Reshaping a nanobody against a bacterial hydrolase

The target is an alpha/beta superfamily hydrolase from Amycolatopsis methanolica, possibly just one domain of it: MRLTLDGTPIDYQERGDGPPLLLLPGGAGHADIFDGLAAHLADHYRVAAMSSRLVSARQNGDQHPRVYAEDALGLIDALFDEPPAVFGFSAGAITTLDLLARHPERVRLAVVHEPPVAWTKRRG

The starting binder is a nanobody: QVQLQESGGGLVQAGGSLRLSCAASGNIPSDEIMGWYRQAPGKEREFVAAIVTERVTAYADSVKGRFTISRDNAKNTVYLQMNSLKPEDTAVYYCASFYDGYWGQGTQVTVSS

Backbone model:
């Protein structure tokens, strides 16, 4: 499934019914890494798994986490009538923390796993 | 350029407490994500805690309920209160800024049995 946010395509997968849950991927940016988890959670949640713009729009190089957080916010606004729970892994954890800091009213609760420091991927 | 300097490490008995500080040499944006990592000998560096605002924090499962991260933006300082310390908490603790990618030099924490 695909949304266009400010001219940028954002791919996502959606399944299940119930309270909204958003899954944010790691650095590779593919939502399909969540296929097993989303299938399990879909018994109790309306699950959306977002692919990053690096995948969906074929953009080169890393973006500031704020860019990915704005993409996530656009997807939340398009898909959900209420703030979702957000589950962020690796780079998705950084995105989740940025989203919470700038738009806390848009997230019901958050779980973050293994947020990396961006500095470790380049000489500072 | 921001430089991060950790302090407050040392030797402590199991069950004891330590408070780590991370002072920044310049202004850190209020929306910067700050945090702590640790590295034990022979192990990979691992996440400990992160903070954006006083109410937006995250913790590794191994430290939840024992460690508390806080920040004082007026002082450009981040703290890690470590309670109920265990020998497995022995490591060098590093302060980091997540967006800008700055790391401190580290402070040693040693928890004896």
């Amino acid at each position: 499934m695909r949304l266009t946010l400010d001219g940028t395509p954002i791919d996502y997968q959606e399944r299940g019914d119930g309270p909204p849950l958003l899954l944010l991927p790691g650095g590779a940016g593919h939502a399909d890494i969540f296929d097993g988890l989303a299938a399990h959670l879909a018994d109790h949640y309306r699950v959306a798994a977002m692919s990053s713009r690096l995948v969906s729009a074929r953009q080169n190089g890393d973006q500031h986490p704020r860019v990915y957080a704005e993409d996530a916010l656009g997807l939340i606004d398009a898909l959900f009538d209420e703030p979702p729970a957000v589950f962020g892994f690796s780079a998705g954890a950084i995105t989740t923390l940025d989203l919470l800091a700038r738009h806390p009213e848009r997230v019901r609760l958050a779980v973050v796993h293994e947020p990396p420091v961006a500095w470790t991927k380049r000489r500072g | 350029q921001v430089q991060l300097q950790e302090s407050g490490g040392g030797l402590v008995q199991a069950g004891g407490s330590l408070r780590l500080s991370c002072a920044a040499s310049g202004n850190i944006p209020s929306d910067e994500i700050m945090g702590w990592y640790r590295q034990a000998p022979g192990k990979e560096r691992e996440f400990v805690a992160a903070i954006v605002t006083e109410r937006v924090t995250a913790y590794a499962d191994s430290v939840k309920g024992r460690f508390t991260i806080s920040r004082d933006n007026a002082k450009n300082t981040v703290y890690l209160q470590m309670n109920s310390l265990k020998p497995e908490d022995t490591a060098v603790y590093y302060c980091a800024s997540f967006y800008d990618g700055y790391w401190g030099q580290g402070t040693q924490v040693t928890v004896s049995s």

The site is largely nonpolar. Target helices contribute Pro65, Arg66, Ile94, Leu97, Leu100, Ala101 and Pro104, a strand supplies Val112, and loops add His64, the stretch from Glu114 to Ala118, and Lys121. Nanobody residues are numbered sequentially along the chain, not by an antibody scheme.

All structures and changes in binding here are computed, and none has been checked by experiment. Each mutant is built on and compared with the best design so far, the template. We begin with a nanobody that the model cannot place reliably on the target.

What does F98D do in the binder's CDR3 loop? Predicted binding is reduced. An aromatic ring becomes a short, negatively charged group, which could be costly to bury against nonpolar residues. Neither design has a dependable pose, however, so no particular contact can be blamed.

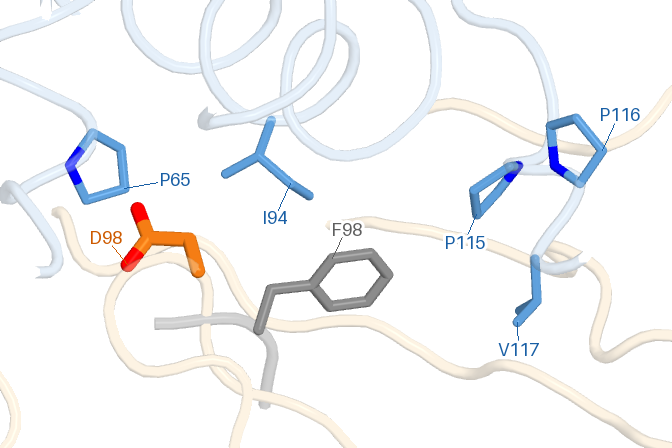
F98D near target Pro65, Ile94 and Pro115 to Val117, with the old side chain gray, the new one orange and target residues blue. The close-ups each come from a single predicted structure, whose polar contacts are dashed; the text follows the consensus of the predictions, so the two can differ.

What about Y99V, next door in CDR3? Predicted affinity rises sharply. With Tyr99 the nanobody has no settled position, whereas with Val99 it docks, and the valine rests against target Pro65. A compact nonpolar side chain probably fits beside the proline ring where a long aromatic one does not. This mutant becomes the template.

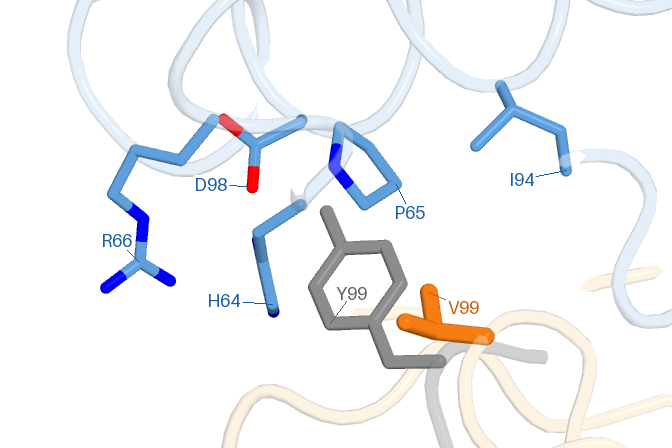
Y99V with target His64, Pro65, Arg66, Ile94 and Asp98.

How does V52Y in CDR2 fare together with V99D? The mutant is far less likely to bind, by the model. In the template, binder Val52 lies against target Leu97 and Ala101, and Val99 against Pro65; now no pose is trustworthy. Added bulk at one nonpolar contact or charge at the other could be responsible.

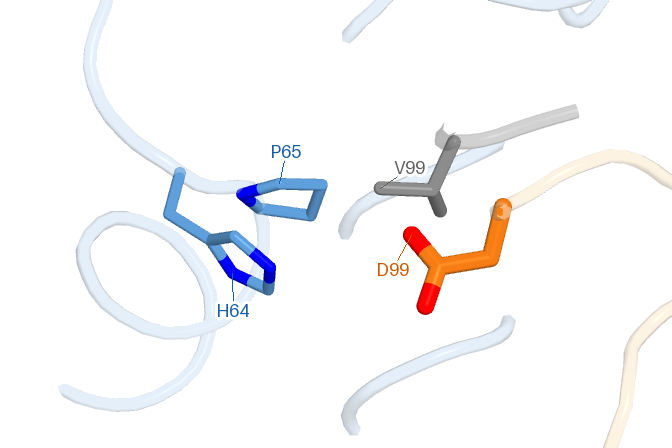
V99D beside target His64 and Pro65.

Suppose the same positions take V52W and V99L? Predicted affinity falls steeply. Both side chains remain hydrophobic, yet the model can no longer place the binder. The spaces that the valines occupy, by target Leu97 and Ala101 and by Pro65, may be too tight, though we cannot tell which matters more.

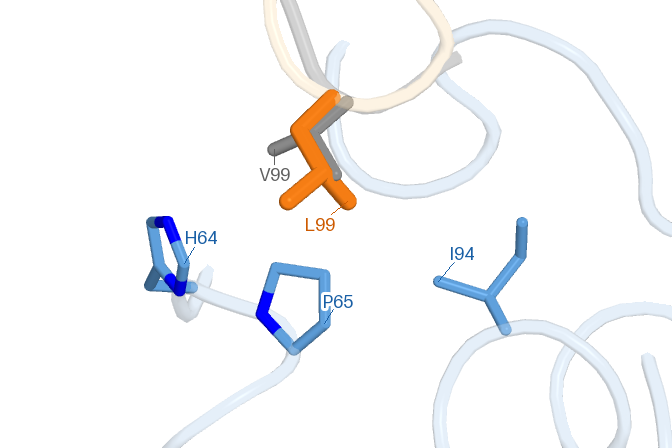
V99L laid onto the template's pose, with target His64, Pro65 and Ile94.

What happens with V56I in CDR2 plus V99Y? This pair is predicted to bind much more weakly. Binder Val56, which contacts target Leu100 and Ala101, grows by a carbon, and the docking becomes uncertain. The returning tyrosine is a natural suspect, since the starting design carries it and also lacks a clear pose.

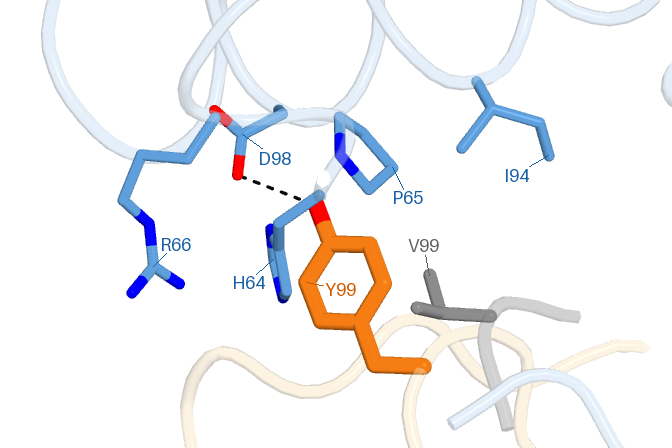
V99Y among target His64, Pro65, Arg66, Ile94 and Asp98.

And if V99Y comes with D100L in CDR3? Predicted binding is greatly reduced, and no reliable pose emerges. The binder gives up the valine on target Pro65 along with a salt bridge from its Asp100 to target Lys121, which leucine cannot form. With tyrosine present, this says little about the salt bridge alone.

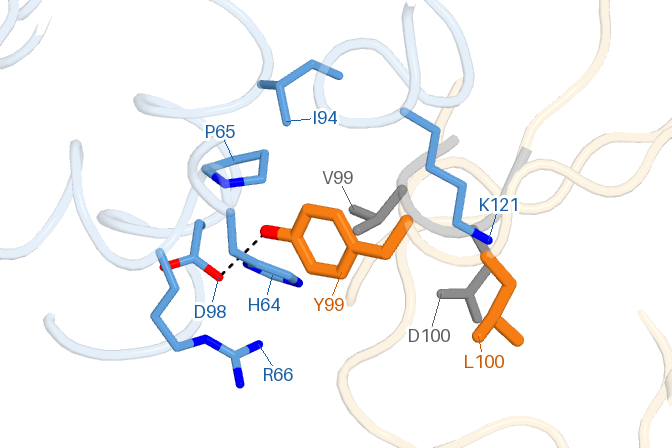
V99Y and D100L, with target His64, Pro65, Arg66, Ile94, Asp98 and Lys121.

What do S97T and D100P do to CDR3? The mutant is much less likely to bind, by the model. Binder Ser97 only grazes target Val117 in the template, while Asp100 pairs with Lys121. Proline removes that charge and restricts the backbone, and threonine adds a branch. Either might distort the loop, and the placement is now unreliable.

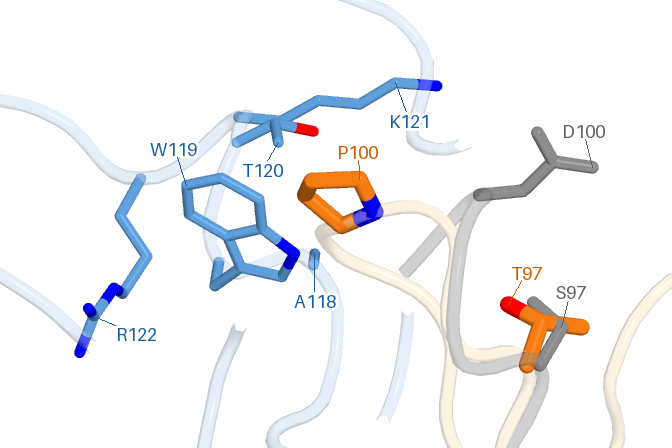
D100P and S97T laid onto the template's pose, beside target Ala118 to Arg122.

How about A50F alone, in CDR2? Predicted affinity drops a long way. Binder Ala50 makes only glancing contact with target Leu97, but with phenylalanine the model finds no convincing arrangement. Light contact need not mean spare room: the ring probably crowds the interface or its own neighbors.

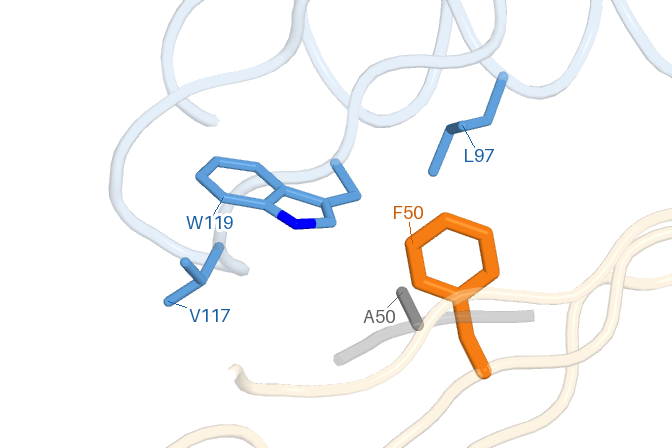
A50F near target Leu97, Val117 and Trp119.

What follows from V56A in CDR2 with A96V in CDR3? Predicted binding is improved. Binder Ala56 keeps the contacts that valine has with target Leu100 and Ala101, and Val96 presses on target Val117, which alanine merely brushes. Binder Thr53 also gains contact with Ala101, and Arg55 with target Pro104. Trimming one side chain and enlarging the other may seat the binder more closely, though the credit cannot be divided. Both mutations enter the template.

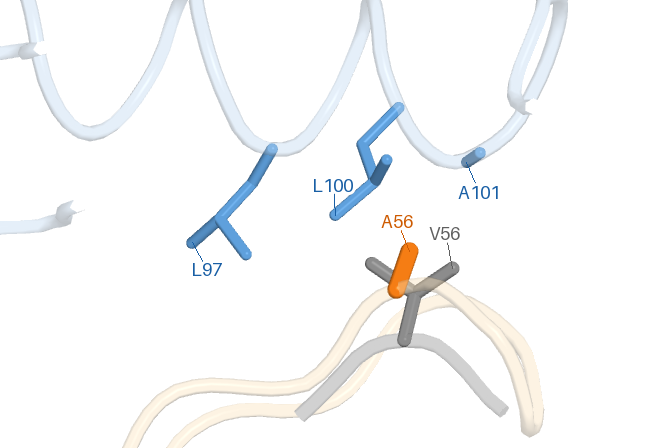
V56A against target Leu97, Leu100 and Ala101.

What is the effect of T53N in CDR2? The mutant is predicted to bind far more weakly. Binder Thr53 rests on target Ala101, and Asn53 exchanges that packing for a hydrogen bond to the same residue's backbone. In this setting the bond may not repay the lost nonpolar contact, especially as an amide must shed water to make it.

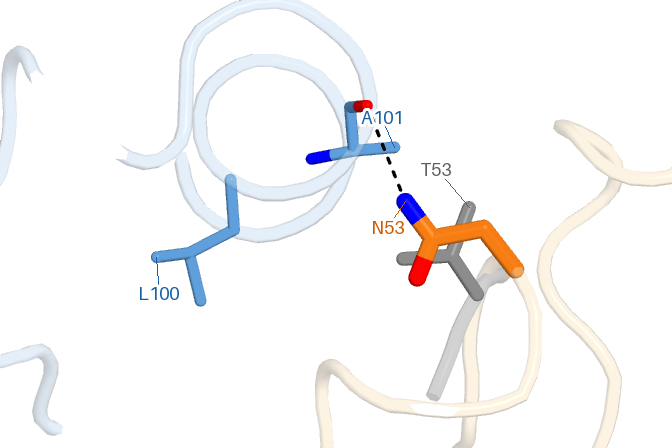
T53N beside target Leu100 and Ala101.

And T53N combined with V96A? Predicted affinity again falls heavily. The binder loses threonine's contact with target Ala101 and valine's with Val117, and this time has no dependable pose. Since T53N alone still docks, the comparison suggests that Val96 helps hold the binder in place.

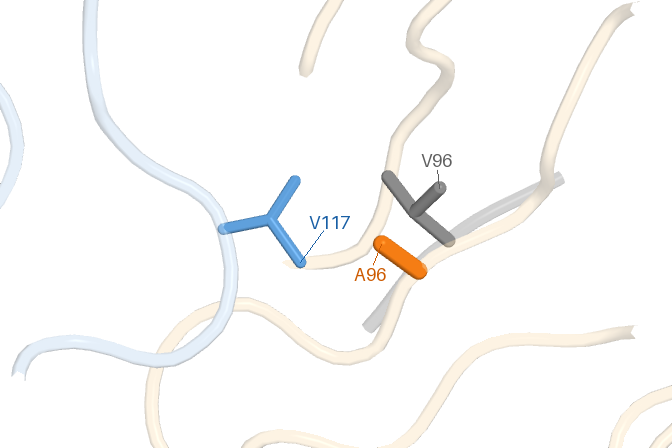
V96A next to target Val117.

What if T53N is paired with D100E? Predicted binding is strongly reduced. Binder Asn53 both touches target Ala101 and hydrogen-bonds to its backbone. Glu100 makes a backbone hydrogen bond to target Lys121, whereas Asp100 in this template just skims Trp119. Binder Val99 gains target His64, but Ile33 loses Ile94 and Ala56 loses Ala101. Those nonpolar losses may outweigh the gains, although T53N fares badly even without this partner.

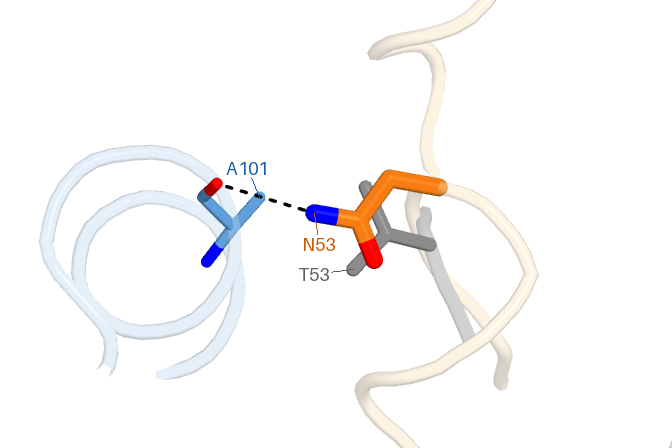
T53N with target Ala101.

How does CDR2 respond to V52M and A56G? The mutant is far less likely to bind, by the model, and its position is uncertain. The template's Val52 and Ala56 together cover target Leu97, Leu100 and Ala101. Methionine is longer and more flexible, while glycine removes a side chain and loosens the backbone, so either could spoil the fit to this helix.

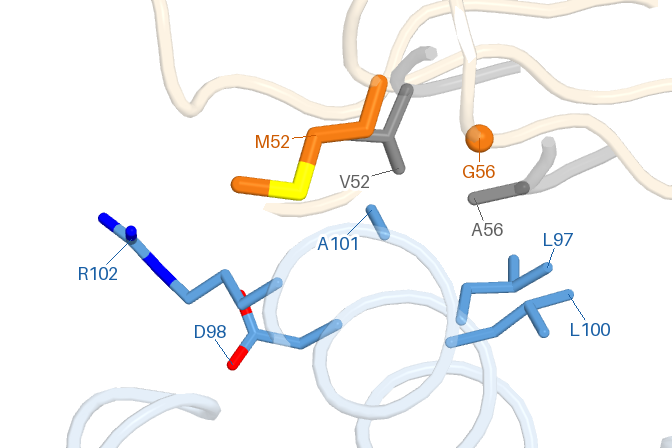
V52M and A56G along target Leu97, Asp98, Leu100, Ala101 and Arg102.

What comes of T53N with T57I, both in CDR2? Predicted affinity rises. Binder Asn53 keeps threonine's packing on target Ala101 and adds the backbone hydrogen bond. Ile57, like the threonine before it, scarcely reaches target Leu97, and Val52 loses its contact there. Because T53N alone is unfavorable, T57I makes the difference in this background, but its contacts do not show why. It may act through the shape of the loop. The pair is carried into the template.

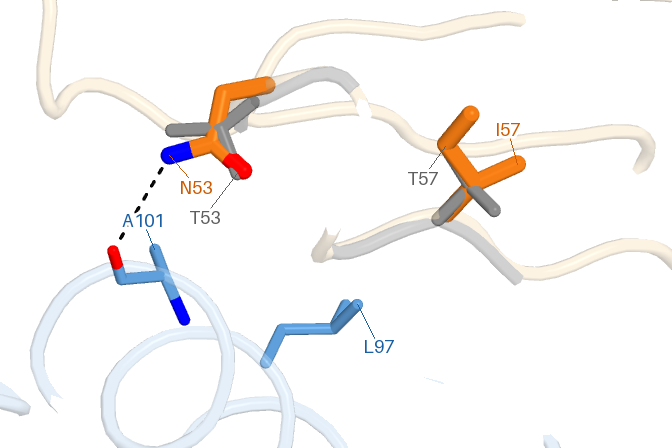
T53N and T57I near target Leu97 and Ala101.

Where do I33F in CDR1 and A56S lead? The mutant is predicted to bind more weakly. Binder Phe33 retains isoleucine's contacts with target Ile94 and Leu97 and extends to Pro65 and Asp98. Ser56 still meets target Leu100 and Ala101, and adds a hydrogen bond to the Leu97 backbone. These extra contacts do not explain the decline; a crowded ring or a buried hydroxyl might carry a hidden cost.

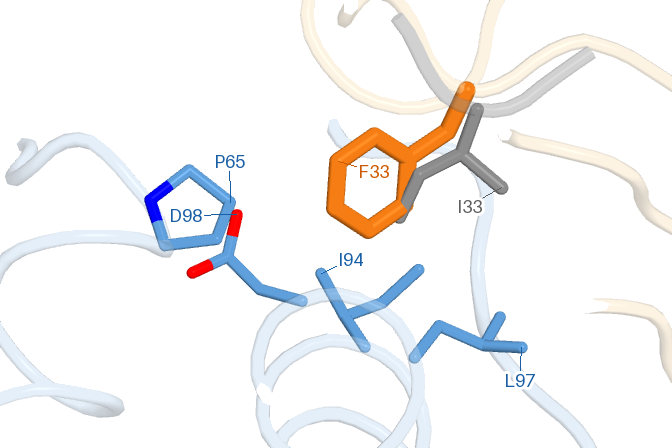
I33F among target Pro65, Ile94, Leu97 and Asp98.

What if CDR3 takes F98S and D100F? Predicted binding is severely reduced, with no reliable docking. In the template, binder Phe98 nestles against target Ile94, Pro115 and Val117, and its backbone hydrogen-bonds to that of Ala118. Asp100 now only brushes target Lys121. Serine cannot fill the ring's place, which seems the likelier cause, though the mutations are not separated.

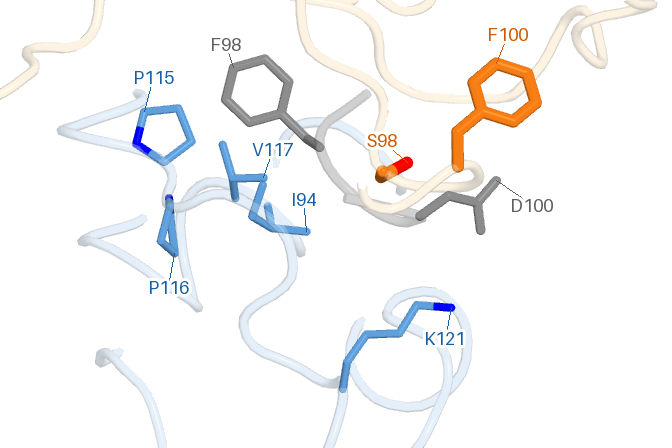
F98S and D100F laid onto the template's pose, with target Ile94, Pro115 to Val117 and Lys121.

How do A58N in CDR2 and D100S perform? Predicted affinity falls markedly, and the model cannot settle on a pose. Binder Ala58 sits against target Val112, a nonpolar neighbor that may not suit a larger, polar amide. Replacing Asp100 removes little direct contact but takes away a charge near target Lys121, so both remain suspects.

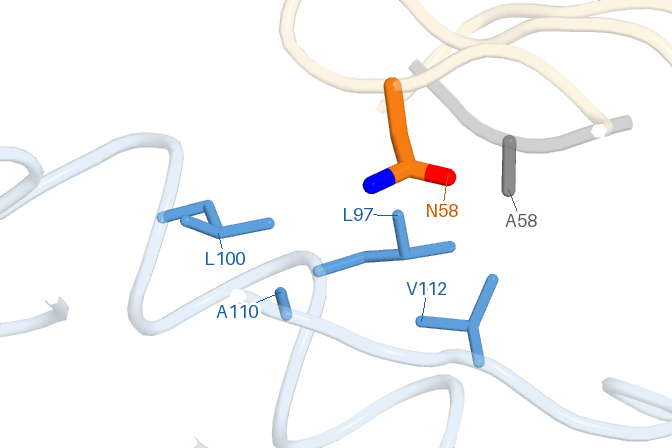
A58N near target Leu97, Leu100, Ala110 and Val112.

What about A50F together with N53G? The mutant is much less likely to bind, by the model, and has no clear placement. Glycine removes the binder side chain that touches and hydrogen-bonds to target Ala101. Phenylalanine again replaces an alanine at the edge of target Leu97, a mutation that is enough by itself to unseat an earlier template.

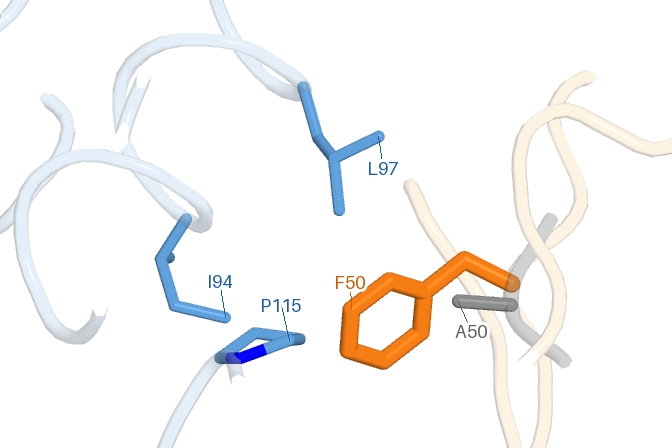
A50F near target Ile94, Leu97 and Pro115.

The best design overall carries T53N, V56A, T57I, A96V and Y99V. It is predicted to bind far more tightly than the starting nanobody, and its interface is modelled with confidence.

Its sequence is: QVQLQESGGGLVQAGGSLRLSCAASGNIPSDEIMGWYRQAPGKEREFVAAIVNERAIAYADSVKGRFTISRDNAKNTVYLQMNSLKPEDTAVYYCVSFVDGYWGQGTQVTVSS

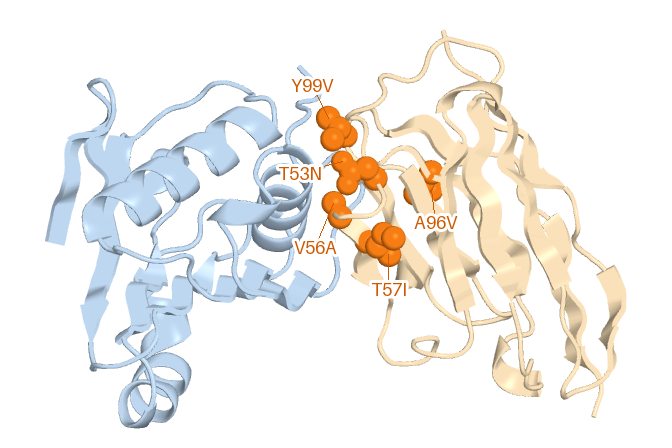
The final complex, with the target pale blue, the binder pale orange and side chains that differ from the start as orange spheres.

So what does this target want? The predictions favor closely fitted nonpolar side chains. In the binder's CDR3, that means a compact Val99 on target Pro65, Val96 on target Val117, and an aromatic Phe98 among target Ile94, Pro115 and Val117, with its backbone bonded to Ala118. The binder's framework joins in: Tyr37 and Trp103 meet target Val117, Phe47 lies on Pro115, and Tyr37 hydrogen-bonds to that proline's backbone.

Along the target helix from Ile94 to Ala101, the model prefers modest sizes: binder Ile33, Val52 and Ala56, with Ala58 on nearby target Val112. Binder Arg55 rests on target Pro104, and Asp31 forms a salt bridge with target Arg66. Binder Asn53, bonded to the backbone of target Ala101, is favored only in company with Ile57.

The predictions argue most directly against phenylalanine at binder position 50, aspartate at 98 and tyrosine at 99. Paired mutations also caution against enlarging binder Val52, making Ala58 polar or replacing Asp100. An extra hydrogen bond or a broader contact does not by itself improve predicted binding here; fit to the nonpolar surface appears to matter more.